The binder covers a largely helical surface of Spo0A, the sporulation initiation factor, here from an unclassified Clostridium. Leucines, isoleucines and aromatic side chains make much of this surface nonpolar, while charged residues and loop backbone offer polar partners. Every structure and every effect on binding described here is a computed prediction, and none is measured.

Target sequence: MTPCWYTLLKERIFLDEDNQLTAKIMILLNNLGLSPNLCGYSYLKRAIEMGYWDPTVLYHVTKMVYPDIAREYHTTVASVERAIRHCIDVIWERGNKELYYCILRGVNMEKPTNSSFIASLTESLRFLDKCRQS

Starting binder, a 91-residue miniprotein: MSEKIEELYEELAEVAADLMIAKERGDEEEIKEALEKIGDVLVELIKNASPEERKEVLDVIQPVSLFIVLNFGSRTKDVQRKVFKELIKRQ

Modelled complex:
């Protein structure tokens, strides 16, 4: 069953389109309260991009995602992990965690792990884009 | 699906269309009003969803919330807060 509102907005979602995944990720991270000056901001952007195009990597972020980011930014897996965790701390401490819970498929009051956070944002973007394709 | 939920989906589609028209016109007051109405409809969906309807309602709330943030940014903050407050009541 397709809600009537999907039908009415489908044309606008297609027209508002675009393949500017990086821009969508940045808008989302900015509205969650993150600053582009945080190292973890860039790492999150890359992690979400990787998961968007290949969701299977999100089951094993430490093994499938962080090493590539660490190599690209000339740092360590441990540093990537810590920087991402710091970003999540910033969001929960003084950011807009309400937005995070509005875009989840469920309600969970606990602060997410790195992998859960990355997976949730990635799946939200992928789900919206699938609505546009159908 | 209950008749109330179907009515709310129809109302959501109408308000969403109004929002997009307001965006095309660049009319900030119409945008603000439409966003407030979207927030109200989303809250009513949460309030009226039976346990059987809850997953479907959440599958509507998520893409709508993401869509309006991507297109309207911080102007959606009150909508986000209103929806979040209702979501946590229904755990």
């Amino acid at each position: 069953m397709t809600p009537c509102w999907y039908t009415l907005l489908k044309e606008r979602i297609f027209l508002d389109e675009d393949n500017q995944l990086t821009a969508k990720i940045m808008i989302l991270l900015n509205n969650l309260g993150l600053s582009p000056n945080l190292c973890g901001y860039s790492y999150l952007k890359r992690a979400i991009e990787m998961g968007y195009w290949d969701p299977t990597v999100l089951y094993h972020v430490t093994k499938m995602v962080y090493p590539d980011i660490a190599r690209e930014y000339h740092t360590t897996v441990a540093s990537v992990e810590r920087a991402i965790r710091h970003c999540i701390d910033v969001i929960w401490e003084r950011g807009n965690k309400e937005l995070y819970y509005c875009i989840l498929r469920g309600v969970n009051m606990e602060k997410p792990t790195n992998s859960s956070f990355i997976a949730s944002l990635t799946e939200s973007l992928r789900f919206l884009d699938k609505c546009r394709q159908s | 699906m209950s008749e109330k939920i179907e009515e709310l989906y129809e109302e959501l589609a109408e308000v969403a269309a109004d929002l997009m028209i307001a965006k095309e016109r660049g009319d900030e007051e119409e945008i603000k009003e439409a966003l407030e109405k979207i927030g109200d409809v989303l809250v009513e969906l949460i309030k009226n969803a039976s346990p059987e309807e809850r997953k479907e309602v959440l599958d509507v709330i998520q893409p709508v919330s993401l869509f309006i943030v991507l297109n309207f940014g911080s102007r959606t903050k009150d909508v986000q807060r209103k929806v979040f407050k209702e979501l946590i009541k229904r755990q």

The binder's helix 1 lies along target residues near the N-terminus, helix 3 sets L66 against target L28, I103, L125 and L128, and helix 4 follows the target from N96 to M109. Swaps are always in the binder, and each design is compared with its parent, the best design so far.

The predicted outcome for A13D/L70Y, compared with the starting binder, is a loss. In helix 1, D13 keeps alanine's contact with target L8 and adds C4. In helix 3, Y70 stays against target K24 and I27 and hydrogen-bonds to the K24 backbone, but binder L66 loses target S124 and L125. A carboxylate beside a leucine may be costly, as may the disturbed packing.

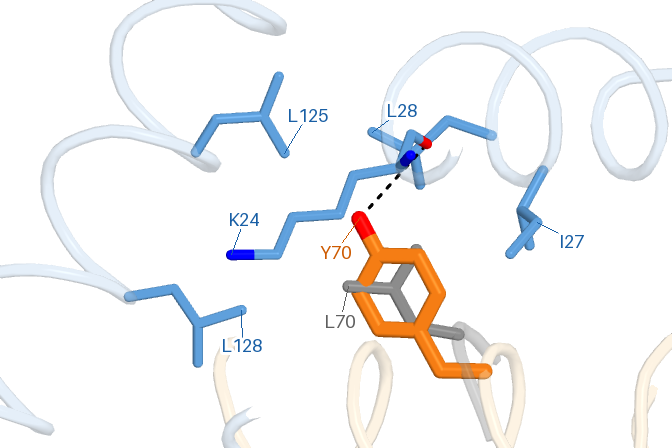
L70Y, with the old side chain in gray, the new one in orange, and target K24, I27, L28, L125 and L128 in blue. In every panel, a dashed line is a polar contact in that particular model; the text counts only contacts that most of the models share.

After Y9S/V69L, modelled binding moves sharply downward. S9 in helix 1 rests against target W5, which tyrosine only grazes. L69 in helix 3 keeps valine's partners, target N31 and L99, but the backbone hydrogen bond from binder S74 to N31 disappears. The longer leucine may crowd this spot, though either swap could be responsible.

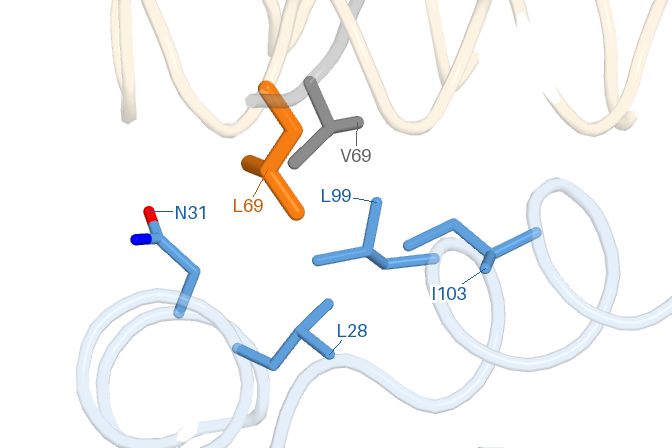
V69L beside target L28, N31, L99 and I103.

With L58V/F84I in place, the binder is predicted to hold the target more loosely. Position 58 in helix 3 goes from no lasting contact to brushing target G106. In helix 4, I84 meets target E98, Y101 and M109 just as phenylalanine does, so the contacts leave the loss unexplained.

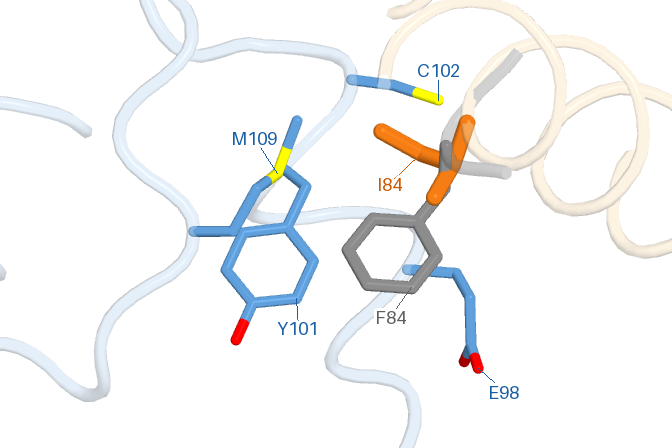
F84I beside target E98, Y101, C102 and M109.

The computed outcome for L58F/G73A is a loss. F58 just reaches target V107, and loop residue 73 remains at the fringe of target N31. Glycine allows backbone angles that alanine disfavors, so loop strain is possible, but the contacts show no clear cause.

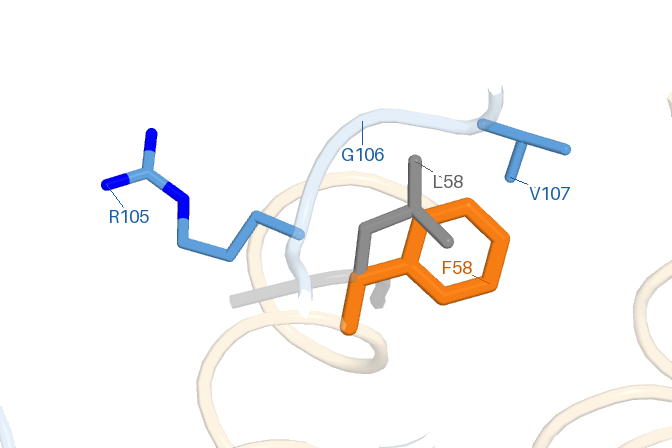
L58F near target R105, G106 and V107.

Predicted binding after K23E/F84L falls far below the parent's. Reversing the charge at 23 in helix 1 removes a salt bridge to target D16 and may introduce repulsion. L84 retains target E98, Y101 and M109. The charge reversal is the more visible suspect, although it is not tested alone.

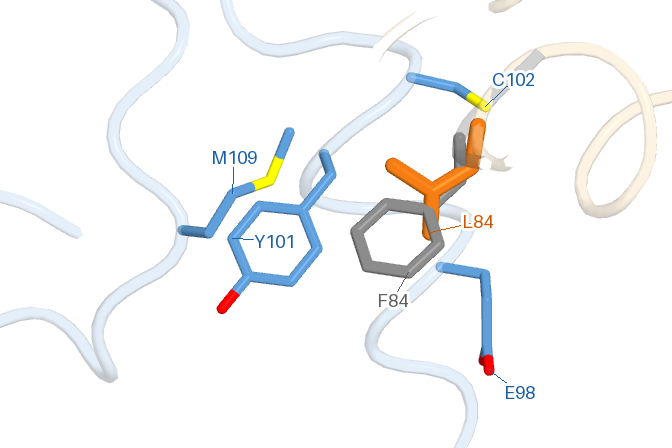
F84L beside target E98, Y101, C102 and M109.

Once it carries F84A/L87K, the binder is expected to bind more tightly. A84 gives up target Y101 and M109, keeping E98. A turn further along helix 4, where leucine hardly reaches the target, K87 hydrogen-bonds to the backbone of target Y101, C102 and L104 and lies against M109. Lysine's ammonium group suits the carbonyls exposed at the end of a helix, and the smaller residue at 84 may give it room. This design becomes the parent.

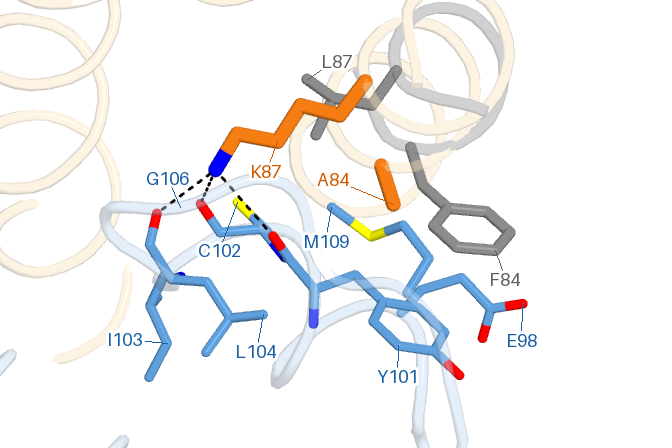
F84A/L87K with target E98, Y101, C102, L104 and M109.

Against this new parent, E10A/M20Q is a predicted wash. In helix 1, A10 loses a faint contact with target W5, and Q20 trades methionine's packing against target D16 for glancing contacts with R12 and L15. Neither old contact seems essential, and the parent stays.

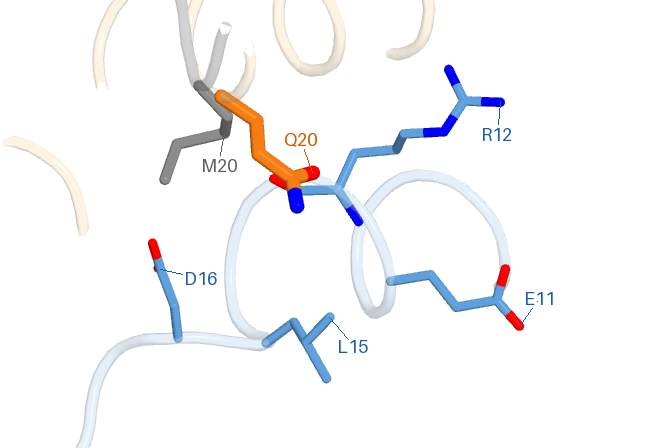
M20Q near target E11, R12, L15 and D16.

Modelled binding after L58K/V60T moves neither up nor down. K58, like leucine, only skims target R105, and T60 in helix 3 keeps valine's contact with target W5. Threonine has nearly the shape of valine, which may explain the tolerance. Neither swap is kept.

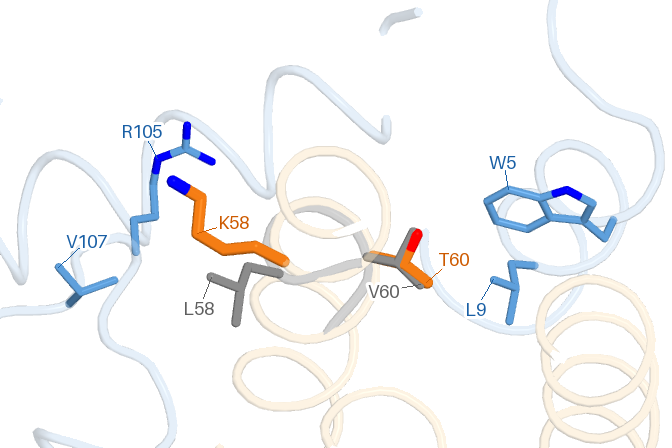
L58K/V60T with target W5, L9, R105 and V107.

With R54I/Q80V, the binder is predicted to bind as before. I54 in helix 3 loses a marginal contact with target V107. V80 in helix 4 gives up glutamine's hydrogen bond to target N96, but keeps L99 and C102 and adds E98. Extra packing may offset the missing bond. The parent is unchanged.

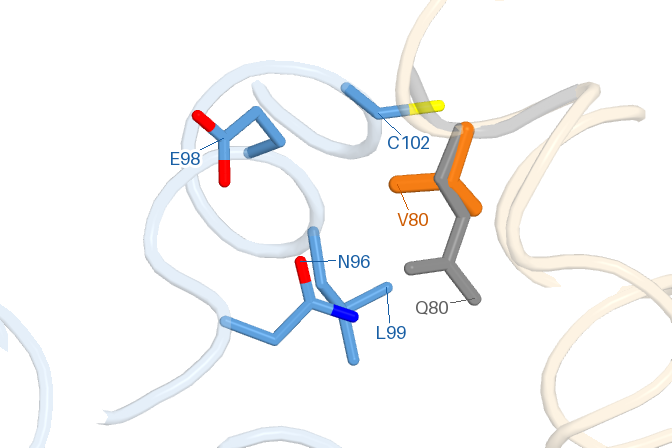
Q80V beside target N96, E98, L99 and C102.

The predicted outcome for L12K/S65Q is a large loss. Residue 12 leaves target L9 for W5, and its helix 1 neighbors Y9, A13 and A16 lose target W5, L8 and I13, respectively. Q65 in helix 3 touches target C102 as serine does. A charge in place of leucine plausibly unsettles the nonpolar face of helix 1, though glutamine's bulk may contribute.

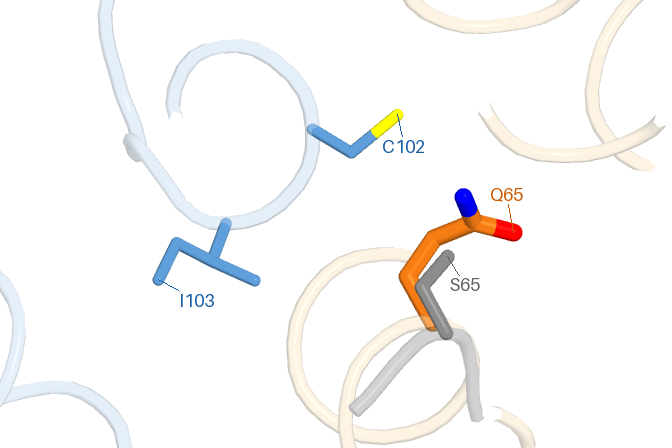
S65Q beside target C102 and I103.

After A16L/F67E, computed binding moves upward. L16 in helix 1 extends alanine's contact with target I13 to R12. E67 in helix 3 still lies against target I13 and F14, leaves E17, and forms a salt bridge with R132. Fuller packing and the new charge pair could both help, and both swaps pass into the new parent.

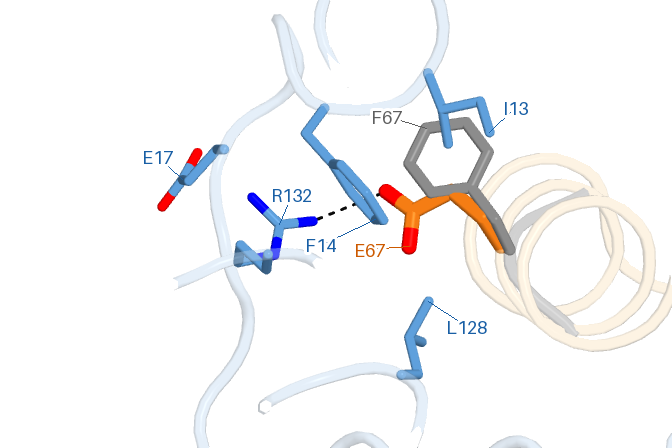
F67E among target I13, F14, E17, L128 and R132.

Given R81K/I88A, the binder is expected to hold the target about as well as this parent does. In helix 4, K81 settles against target E98, which arginine merely brushes, and A88 still reaches target M109. Bulk at 88 appears dispensable, but the swaps are not carried forward.

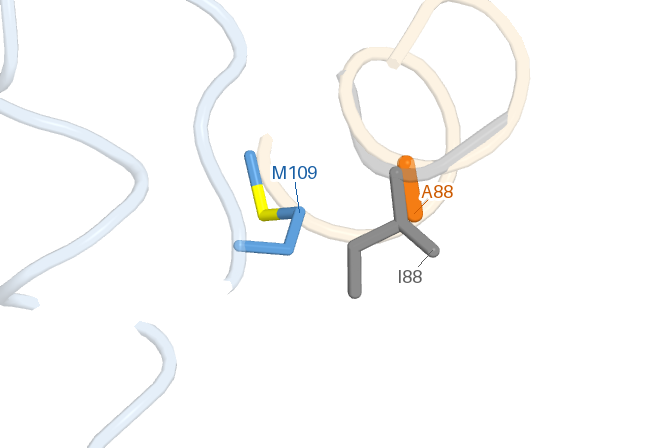
I88A beside target M109.

The modelled outcome for Q62A/L70F is a wash. A62 in helix 3 cannot make glutamine's hydrogen bonds to the backbone of target I103 and S124. F70 keeps target K24 and I27 and exchanges L28 for L125 and L128, perhaps compensating. The salt bridge from binder K23 to target D16 also vanishes, a caution against blaming its absence alone for the K23E/F84L result. The parent stays.

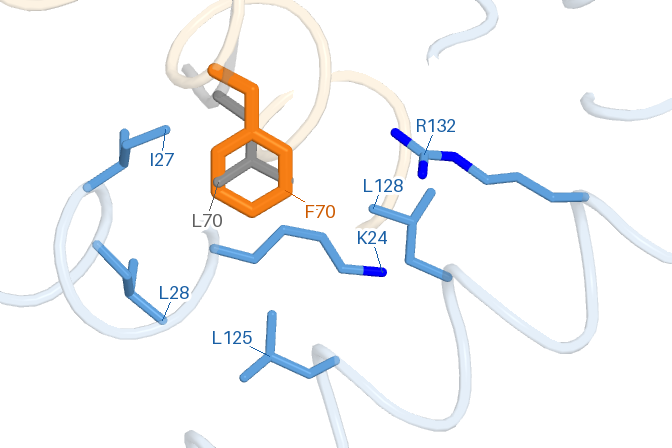
L70F among target K24, I27, L28, L125 and L128.

Predicted binding after L66E/E67D moves downward. E66 occupies leucine's site among target L28, I103, L125 and L128 and adds a hydrogen bond to S124. D67 preserves the salt bridge to target R132 and gains a bond to the L15 backbone. The likeliest cost is stripping water from a carboxylate at 66, which the new bonds may not repay.

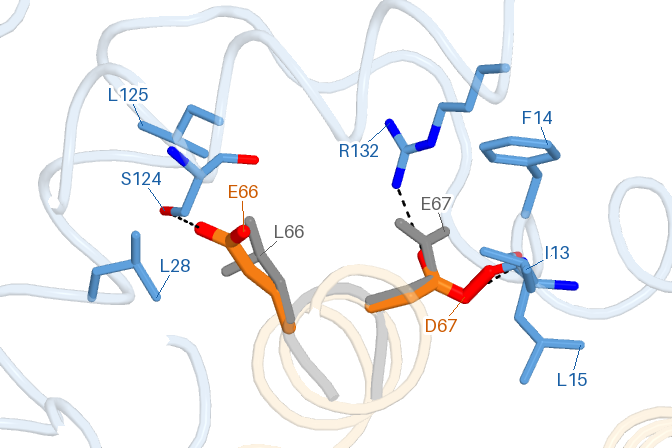
L66E/E67D with target I13, F14, L15, L28, S124, L125 and R132.

With E10R/A84V in place, the binder's predicted affinity is about the same. R10 lies against target W5 as glutamate does, and V84 reaches beyond target E98 to Y101, C102 and M109. More contact need not mean a better design, and the parent is retained.

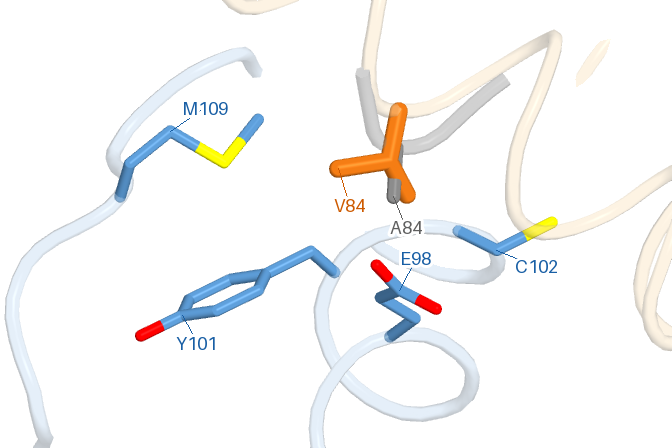
A84V beside target E98, Y101, C102 and M109.

The computed outcome for E10K/L58F is a wash. K10 loses target W5, while F58 rests on target R105, G106 and V107, a loop that leucine only skims. This hints that G73A caused the earlier loss with L58F, although the parent and the accompanying swap both differ. Neither swap is kept.

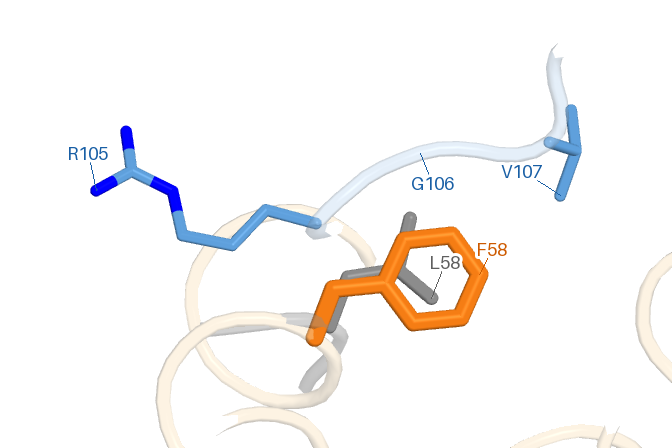
L58F beside target R105, G106 and V107.

The best design overall carries A16L/F67E/F84A/K87 in place of the starting residues, the last through L87K. It is predicted to bind far better than the start, and its interface is modelled with confidence.

Final sequence: MSEKIEELYEELAEVLADLMIAKERGDEEEIKEALEKIGDVLVELIKNASPEERKEVLDVIQPVSLEIVLNFGSRTKDVQRKVAKEKIKRQ

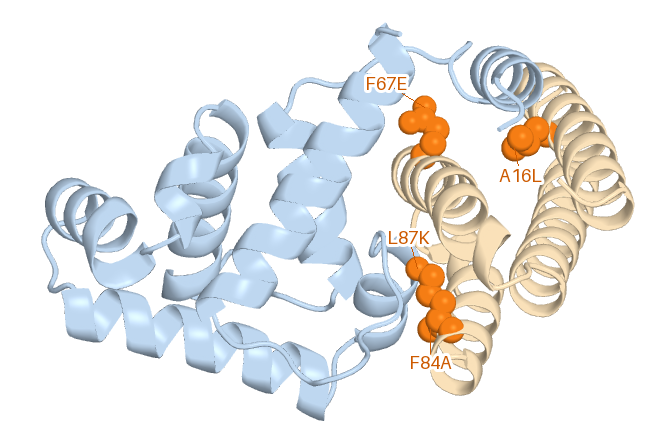
The final complex, with the target in pale blue, the binder in pale orange, and the side chains changed by A16L/F67E/F84A/L87K as orange spheres.

For this target, the predictions favor a nonpolar center with well-placed polar partners around it. On helix 3, that means leucine at 66 against target L28, I103, L125 and L128, a nonpolar residue at 70, and an acid at 67 within reach of target R132. Helix 1 is best served by leucines at 12 and 16, covering target L9 and I13. On helix 4, they favor lysine at 87 to meet the backbone of target Y101, C102 and L104, with a small residue such as alanine or valine at 84. Binder positions 10, 20, 58, 80 and 88 appear more permissive.

Because the swaps come in pairs, each single-position preference is an inference. With that caution, the predictions argue against charge at binder positions 12, 13 or 66, an acid at 23 facing target D16, extra bulk at binder 65 or 69, and replacing the loop glycine at 73.